The starting design is a 73-residue minibinder with a run of aspartates at its N-terminus, and it settles into no confident pose on its target, a MarR family transcriptional regulator from Alphaproteobacteria. All structures and binding effects here are computed, not measured.

Target: MDDPNAMTGSDAGSASIAGEMRCTCAALRRTARRMTQIYDDALKPTGLKLTQYSLLATLAQAGDPSITDLAERMMMDRTTLTRNLRPLQSAGWVRLGKGEDKRSRMVVLTAEGEWALESARPIWRQAEKSIREKLGPDGGRQLRRLLADTSDAIAMG

Starting design: DDDDDDDDEERSEFIEFFRKAYRKGERLLKSGSSGGGEEEFEAFLRELARKNPAYPPLLSPFLRIFRRRRRAQ

Predicted complex (target, then binder):
């Protein structure tokens, strides 16, 4: 029950706890989780989850990035990125190689990974279209603007 | 947990499907025969997809990839 009017009927003890669970960060994370589930459900025929699709798409654009570069692009720490890469490595879609700096490990999208990404892309586009339709005219633009403004405001601290 | 087990098994089956489609497509692309590989690839994909009803929606994307890679040769 996320209806603010329903929460107005609750008294201080329960309302205070419920209000804290509805903090700005929690609201964003809950919404993102719900949206992710929509993409994950749509992508089932492709064998990919949204995060895996995003990793493959980022690799296709980045041209064999280092693990550090990929982590930055994905907004992940190194541990989280490595954990997310494991299933893609097991599938044969990604491999680790050496860059020109032999101390660096590069992440390489394999030819099979390119097939997986390209086969999933139209299905991902259909899911993206579905989300945009749910937001309605201008809803997506307004949401992206608010998210960007929020991100900028947080960075000013 | 049972939902996670089913999801992992389903995704493993998709990986095997992708691998078979990829290997066949690459083999046909390497053969270099003019104009003949796409029909054979489509027939292979249809046969492969006959085993699992979730796979027919993937045929068009795979054929699109095959056509693109053939043009890039």
């Amino acid at each position: 029950m996320d209806d603010p009017n329903a929460m107005t009927g609750s008294d201080a003890g329960s309302a205070s706890i419920a209000g804290e669970m509805r903090c700005t960060c929690a609201a964003l994370r809950r919404t993102a989780r719900r949206m992710t589930q929509i993409y994950d459900d749509a992508l089932k025929p492709t064998g990919l989850k949204l995060t895996q699709y995003s990793l493959l798409a980022t690799l296709a654009q980045a041209g064999d990035p280092s693990i550090t570069d990929l982590a930055e692009r994905m907004m992940m720490d190194r541990t989280t990125l490595t954990r997310n890469l494991r299933p893609l490595q097991s599938a044969g879609w990604v491999r680790l190689g050496k860059g020109e700096d032999k101390r660096s490990r590069m992440v390489v999208l394999t030819a099979e990974g390119e097939w997986a990404l390209e086969s999933a892309r139209p299905i991902w586009r259909q899911a993206e279209k579905s989300i945009r339709e749910k937001l309605g005219p201008d809803g997506g633009r307004q949401l992206r603007r608010l998210l960007a403004d929020t991100s900028d405001a947080i960075a000013m601290g | 947990d049972d939902d996670d087990d089913d999801d992992d098994e389903e995704r493993s089956e998709f990986i095997e499907f992708f691998r078979k489609a990829y290997r066949k497509g690459e083999r046909l692309l390497k053969s270099g025969s003019s104009g003949g590989g796409e029909e054979e690839f489509e027939a292979f994909l249809r046969e492969l997809a006959r085993k699992n009803p979730a796979y027919p929606p993937l045929l068009s994307p795979f054929l699109r990839i095959f056509r693109r890679r053939r043009r890039a040769q």

Round 1 combines F14W, I15M and Y22N in the binder's first helix, and relative to the start they are predicted to weaken the association. Neither version has a reliable pose, so contacts cannot say why. The start remains the working design.

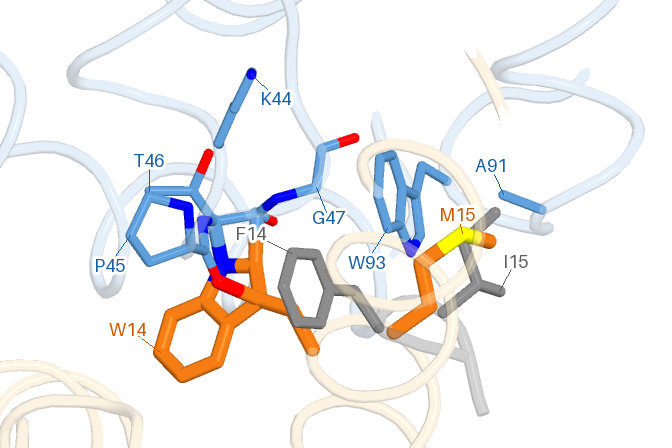
F14W and I15M near target P45, T46, A91 and W93, with old side chains gray, new ones orange and target residues blue. Dashes in these pictures mark polar contacts in a single prediction; some don't hold up in repeat predictions, and the text doesn't count them.

In round 2, Y22M alone decreases binding, according to the model. A flexible side chain replaces an aromatic one, but again there is no dependable interface to interpret. Y22 stays.

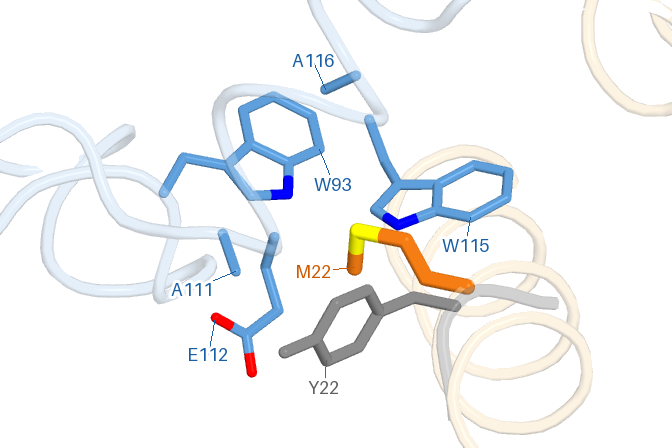
Y22M with target W93, A111, E112, W115 and A116.

Round 3 tries F14N, and its predicted effect is strongly favorable. A confident pose appears, in which the asparagine hydrogen-bonds to the backbone of target K44 and rests against target P45. A small amide can pair with exposed backbone as a phenyl ring cannot, which may help locate the first helix. F14N enters the working design.

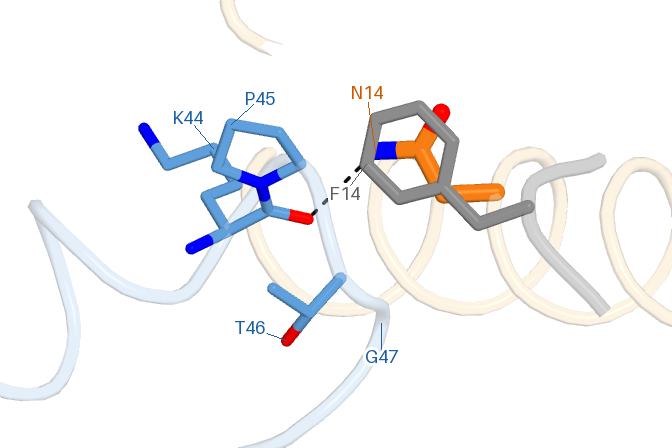
F14N with target K44, P45, T46 and G47.

Round 4 evaluates R68W in the third helix, and the computed call is unfavorable. The arginine forms a salt bridge with target E114, whereas the tryptophan finds no lasting partner. Giving up a charge pair for an unused ring is the likely cost, and R68 stays.

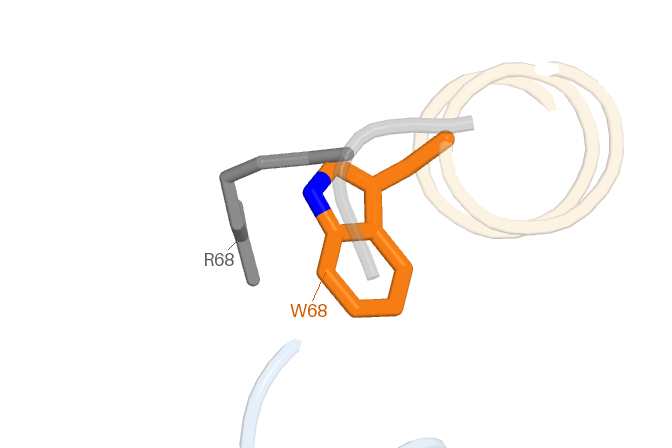
R68W, with the old binder laid onto the new pose and no target residue near enough to draw.

In round 5, R11K with R19E sharply lowers predicted binding. Loop residue R11 hydrogen-bonds to the backbone of target D40 and L48, and R19 in the first helix to that of target A91. With both replaced, the pose becomes uncertain. Lysine offers fewer hydrogen-bond donors and glutamate's side chain none, so either edit could be responsible. Both are dropped.

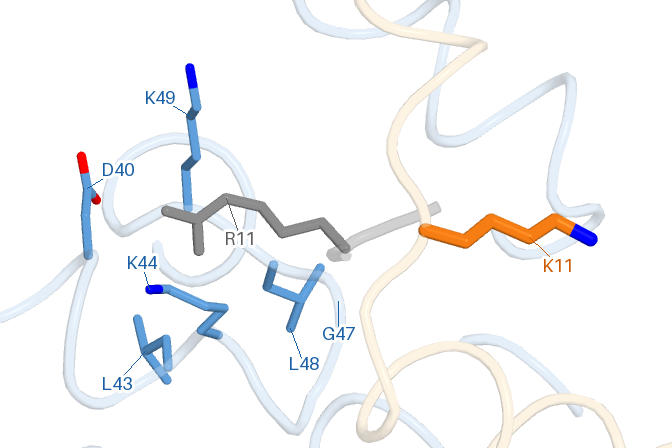
R11K, laid onto the earlier pose, with target D40, K44, G47, L48 and K49.

Round 6 brings D6S, L58M and I65V, which confer improved predicted binding over the working design. Loop position 6 has no stable contact either way. Loop position 58 trades packing and a backbone hydrogen bond at target W115 for packing against target P45, T46, S119 and I123. In the third helix, V65 keeps target W115 and E118, leaves A111 and E114, and gains S119. This round cannot divide the credit, and all three edits carry forward.

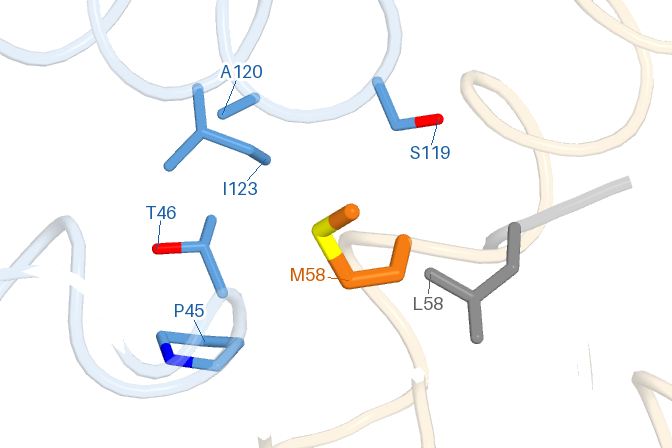
L58M, with the old binder laid onto the new pose, beside target P45, T46, S119 and I123.

Round 7 pairs D7I with R64H, and the modelled association weakens. Loop residue D7 has a salt bridge to target K44, though it also lies near the like-charged target D41, and R64 in the third helix grazes target P122. Neither replacement holds a contact. The lost charge pair may matter, but the edits are not separated, and neither is kept.

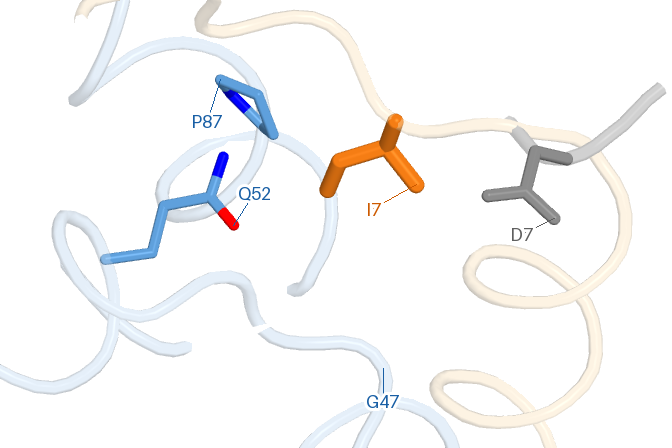
D7I, with the old binder laid onto the new pose, near target G47, Q52 and P87.

Round 8 makes P57V and R69L, which the model says leave binding essentially unaffected. Valine rests on target P45 as the loop proline does. In the third helix, leucine gives up the arginine's salt bridge to target E118 and most of its contact with target W115. That bridge looks dispensable here, unless the valine compensates. The working design is unchanged.

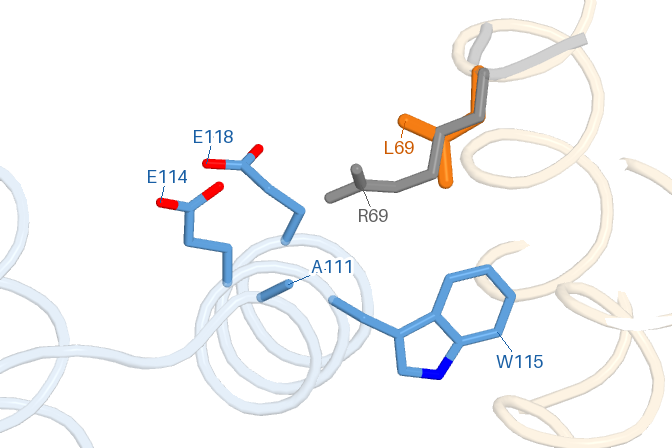
R69L with target A111, E114, W115 and E118.

Round 9 tests the reversal M58L, and its predicted effect is unfavorable. Leucine still reaches target P45 and I123 but loses T46 and S119, suggesting that the longer, unbranched methionine fits this surface better. A salt bridge from binder D8 to target K49 also goes, but it vanishes in the neutral round 8 too, making it a weak explanation. M58 stays.

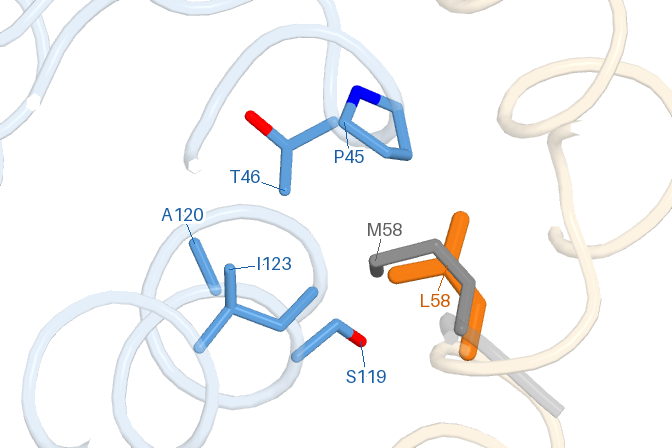
M58L with target P45, T46, S119, A120 and I123.

Round 10 evaluates Y22E, and the computed call is strongly unfavorable. The tyrosine lies against target E112 and W115, while the glutamate keeps only W115. It removes a broad ring and puts negative charge near an acidic residue, both plausible penalties. Since methionine also fares worse, the ring probably matters. Y22 stays.

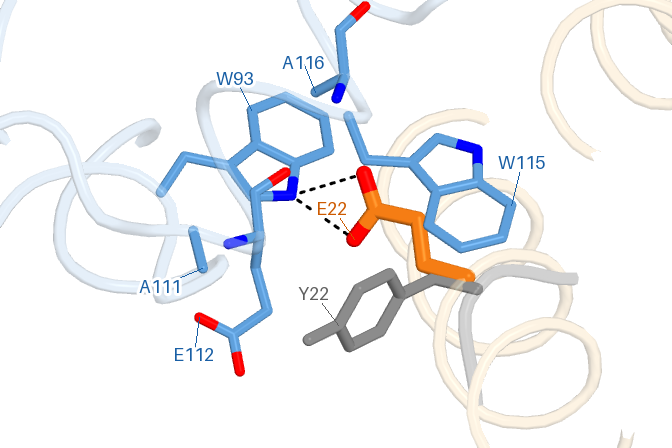
Y22E with target W93, A111, E112, W115 and A116.

In round 11, F41E in the second helix greatly lowers predicted binding. The phenylalanine touches target W115, and the glutamate makes no persistent contact. Other contacts rearrange too: binder M58 leaves target P45, and binder P61 and F62 leave target S119. This spread suggests that F41 also supports the binder's own packing, and it is retained.

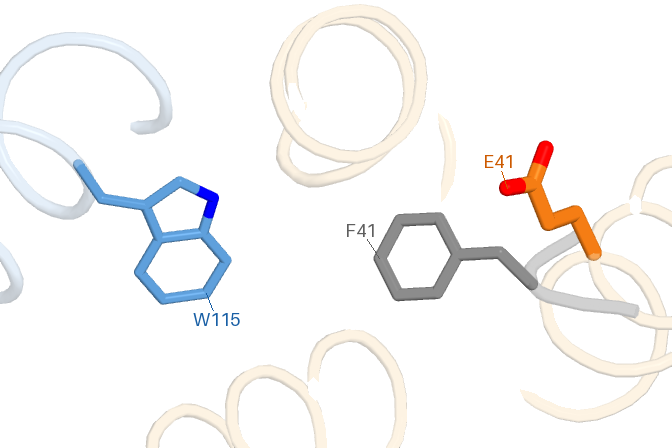
F41E with target W115.

Round 12 combines R11Y and Y22F, which confer diminished predicted binding against the working design. Y11 rests on target G47 and L48 but lacks the arginine's backbone hydrogen bonds to target D40 and L48. F22 keeps the tyrosine's contacts with target E112 and W115. The contacts point toward position 11, though the missing hydroxyl at 22 cannot be excluded. Neither edit is kept.

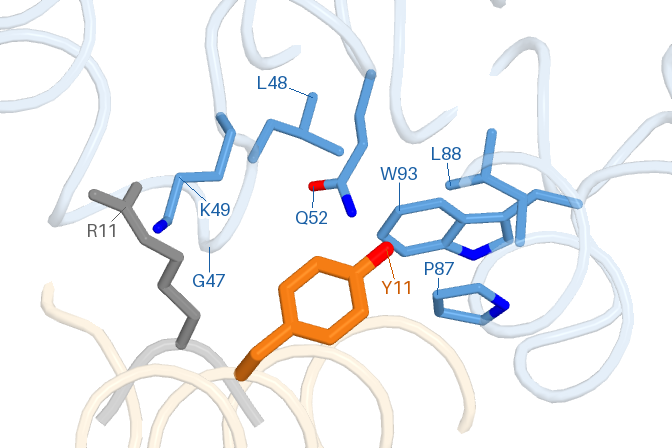
R11Y with target G47, L48, K49, Q52, P87, L88 and W93.

Round 13 introduces E10V and P61Y, and the modelled association strengthens greatly. Loop position 10 moves from target K44 to target W93, a suitable partner for a nonpolar valine. In the third helix, Y61 keeps the proline's contacts with target S119 and P122 and extends to I123.

The pose shifts as well. Binder D8 gains a backbone hydrogen bond to target Q52, binder E9 meets target P87, and N14 bonds to the backbone of target P45, while binder D7 and R11 release target K44 and R11 loses its bond to target D40. Added nonpolar packing may drive the gain, but neither edit is isolated. Both join the working design.

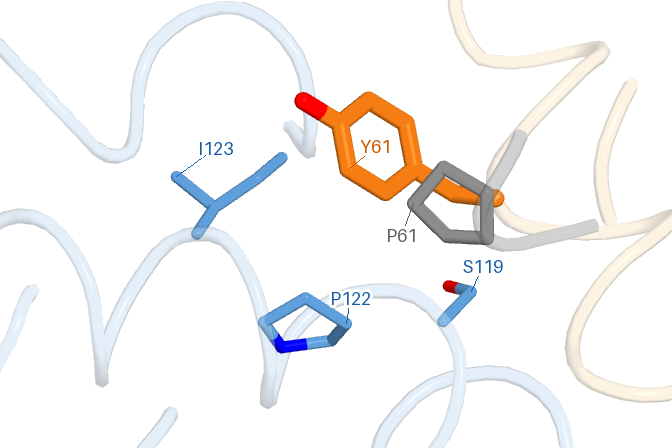
P61Y with target S119, P122 and I123.

Round 14 makes the reversal N14F, which decreases binding in the model. The asparagine now hydrogen-bonds to the backbone of target P45 and T46, whereas phenylalanine only leans on target T46 and G47. Together with round 3, this suggests that polar pairing is worth more here than bulk. N14 stays.

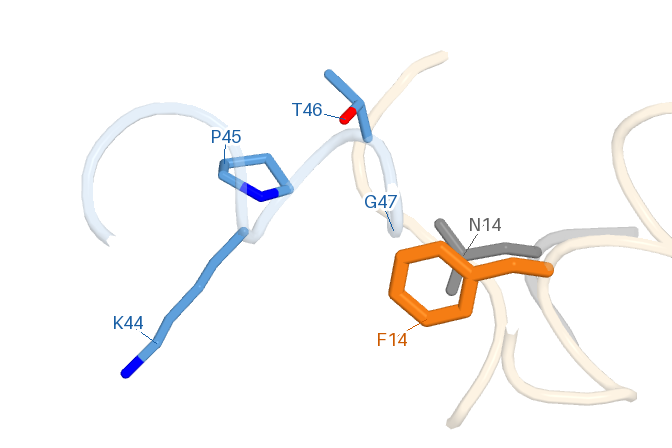
N14F with target K44, P45, T46 and G47.

Round 15 pairs E26R with F62L, and the predicted effect is strongly unfavorable. E26 in the first helix hydrogen-bonds to target W115 and packs against it, and F62 in the third covers target W115 and S119. Both replacements only brush these partners. The pose moves, and new polar contacts with target Q126 and E118 evidently do not compensate. A looser hold on W115 is the likely cause, and both edits are dropped.

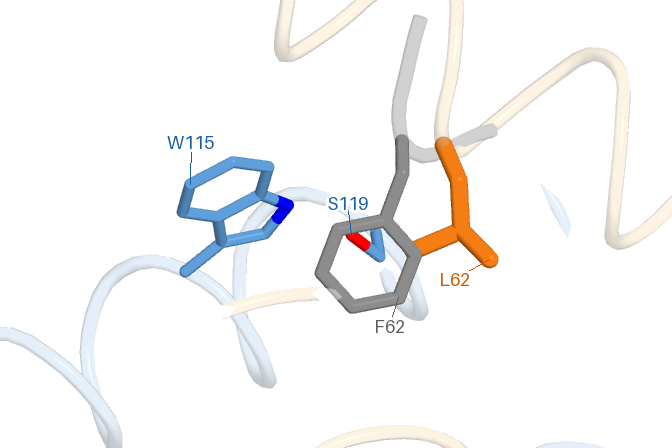
F62L with target W115 and S119.

Round 16 evaluates L29F, P56A and V65N together, and the computed call is strongly unfavorable. Beforehand, binder L29 and V65 both contact target W115, and loop residue P56 skims target P45. Afterward no reliable pose remains. Crowding at 29, a looser loop at 56 or a polar group in the packing at 65 could each contribute. None carries forward.

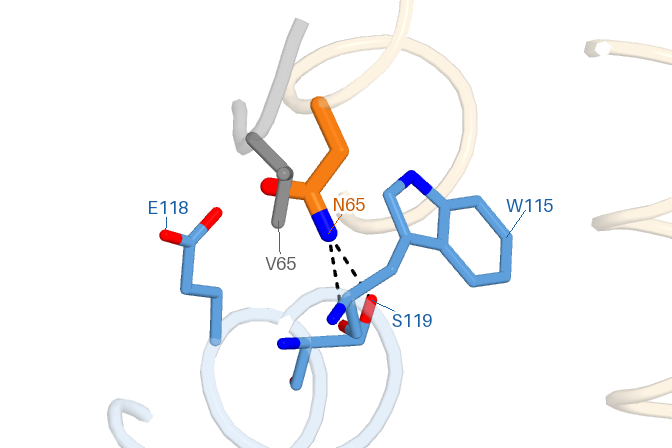
V65N with target W115, E118 and S119.

In round 17, D1N keeps predicted binding about steady. The terminal aspartate has no lasting contact, and the asparagine only grazes target R29 and T80, as might be expected of a loose chain end. The edit is not adopted.

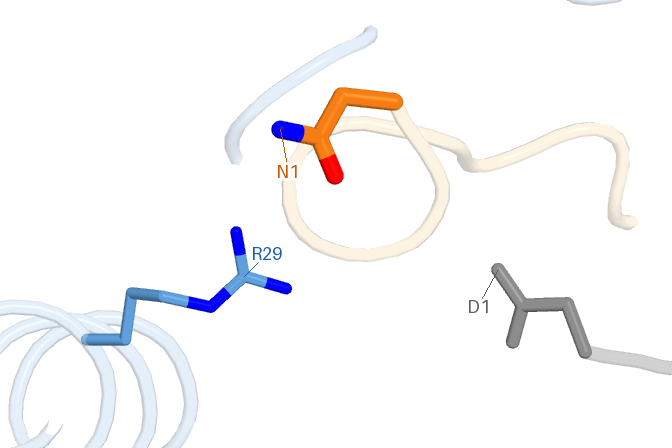
D1N, with the old binder laid onto the new pose, near target R29.

The best design overall is the one from round 13, carrying D6S, E10V, F14N, L58M, P61Y and I65V. It has a confident modelled interface and is predicted to bind far better than the start.

Final design: DDDDDSDDEVRSENIEFFRKAYRKGERLLKSGSSGGGEEEFEAFLRELARKNPAYPPMLSYFLRVFRRRRRAQ

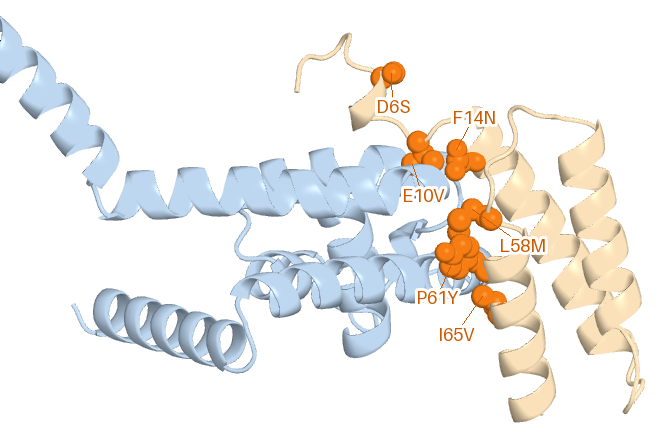
The final complex, with the target pale blue, the binder pale orange and side chains that differ from the start as orange spheres.

The predictions favor a binder that surrounds target W115 with aromatic and aliphatic side chains, here Y22, L29, F62, V65 and F66, and offers it a hydrogen bond from E26. Next to this, target P45, T46, S119, P122 and I123 form a surface that suits methionine at binder position 58 and appears to welcome tyrosine at 61. The backbone of target P45 and T46 favors a small amide at binder position 14. Binder V10 and F18 cover target W93, while R19 bonds to the backbone of target A91 and pairs with target E112. Binder R69 pairs with target E114 and E118, though the evidence that it is needed is weak.

The clearest things to avoid, on these predictions, are glutamate at binder position 22 or 41, phenylalanine at 14 and leucine at 58. Tryptophan at 68 also costs predicted binding in the earlier pose. Replacing the arginines at 11 and 19, or disturbing the residues around target W115 at 26, 29, 62 and 65, looks risky, although those warnings rest on combined edits.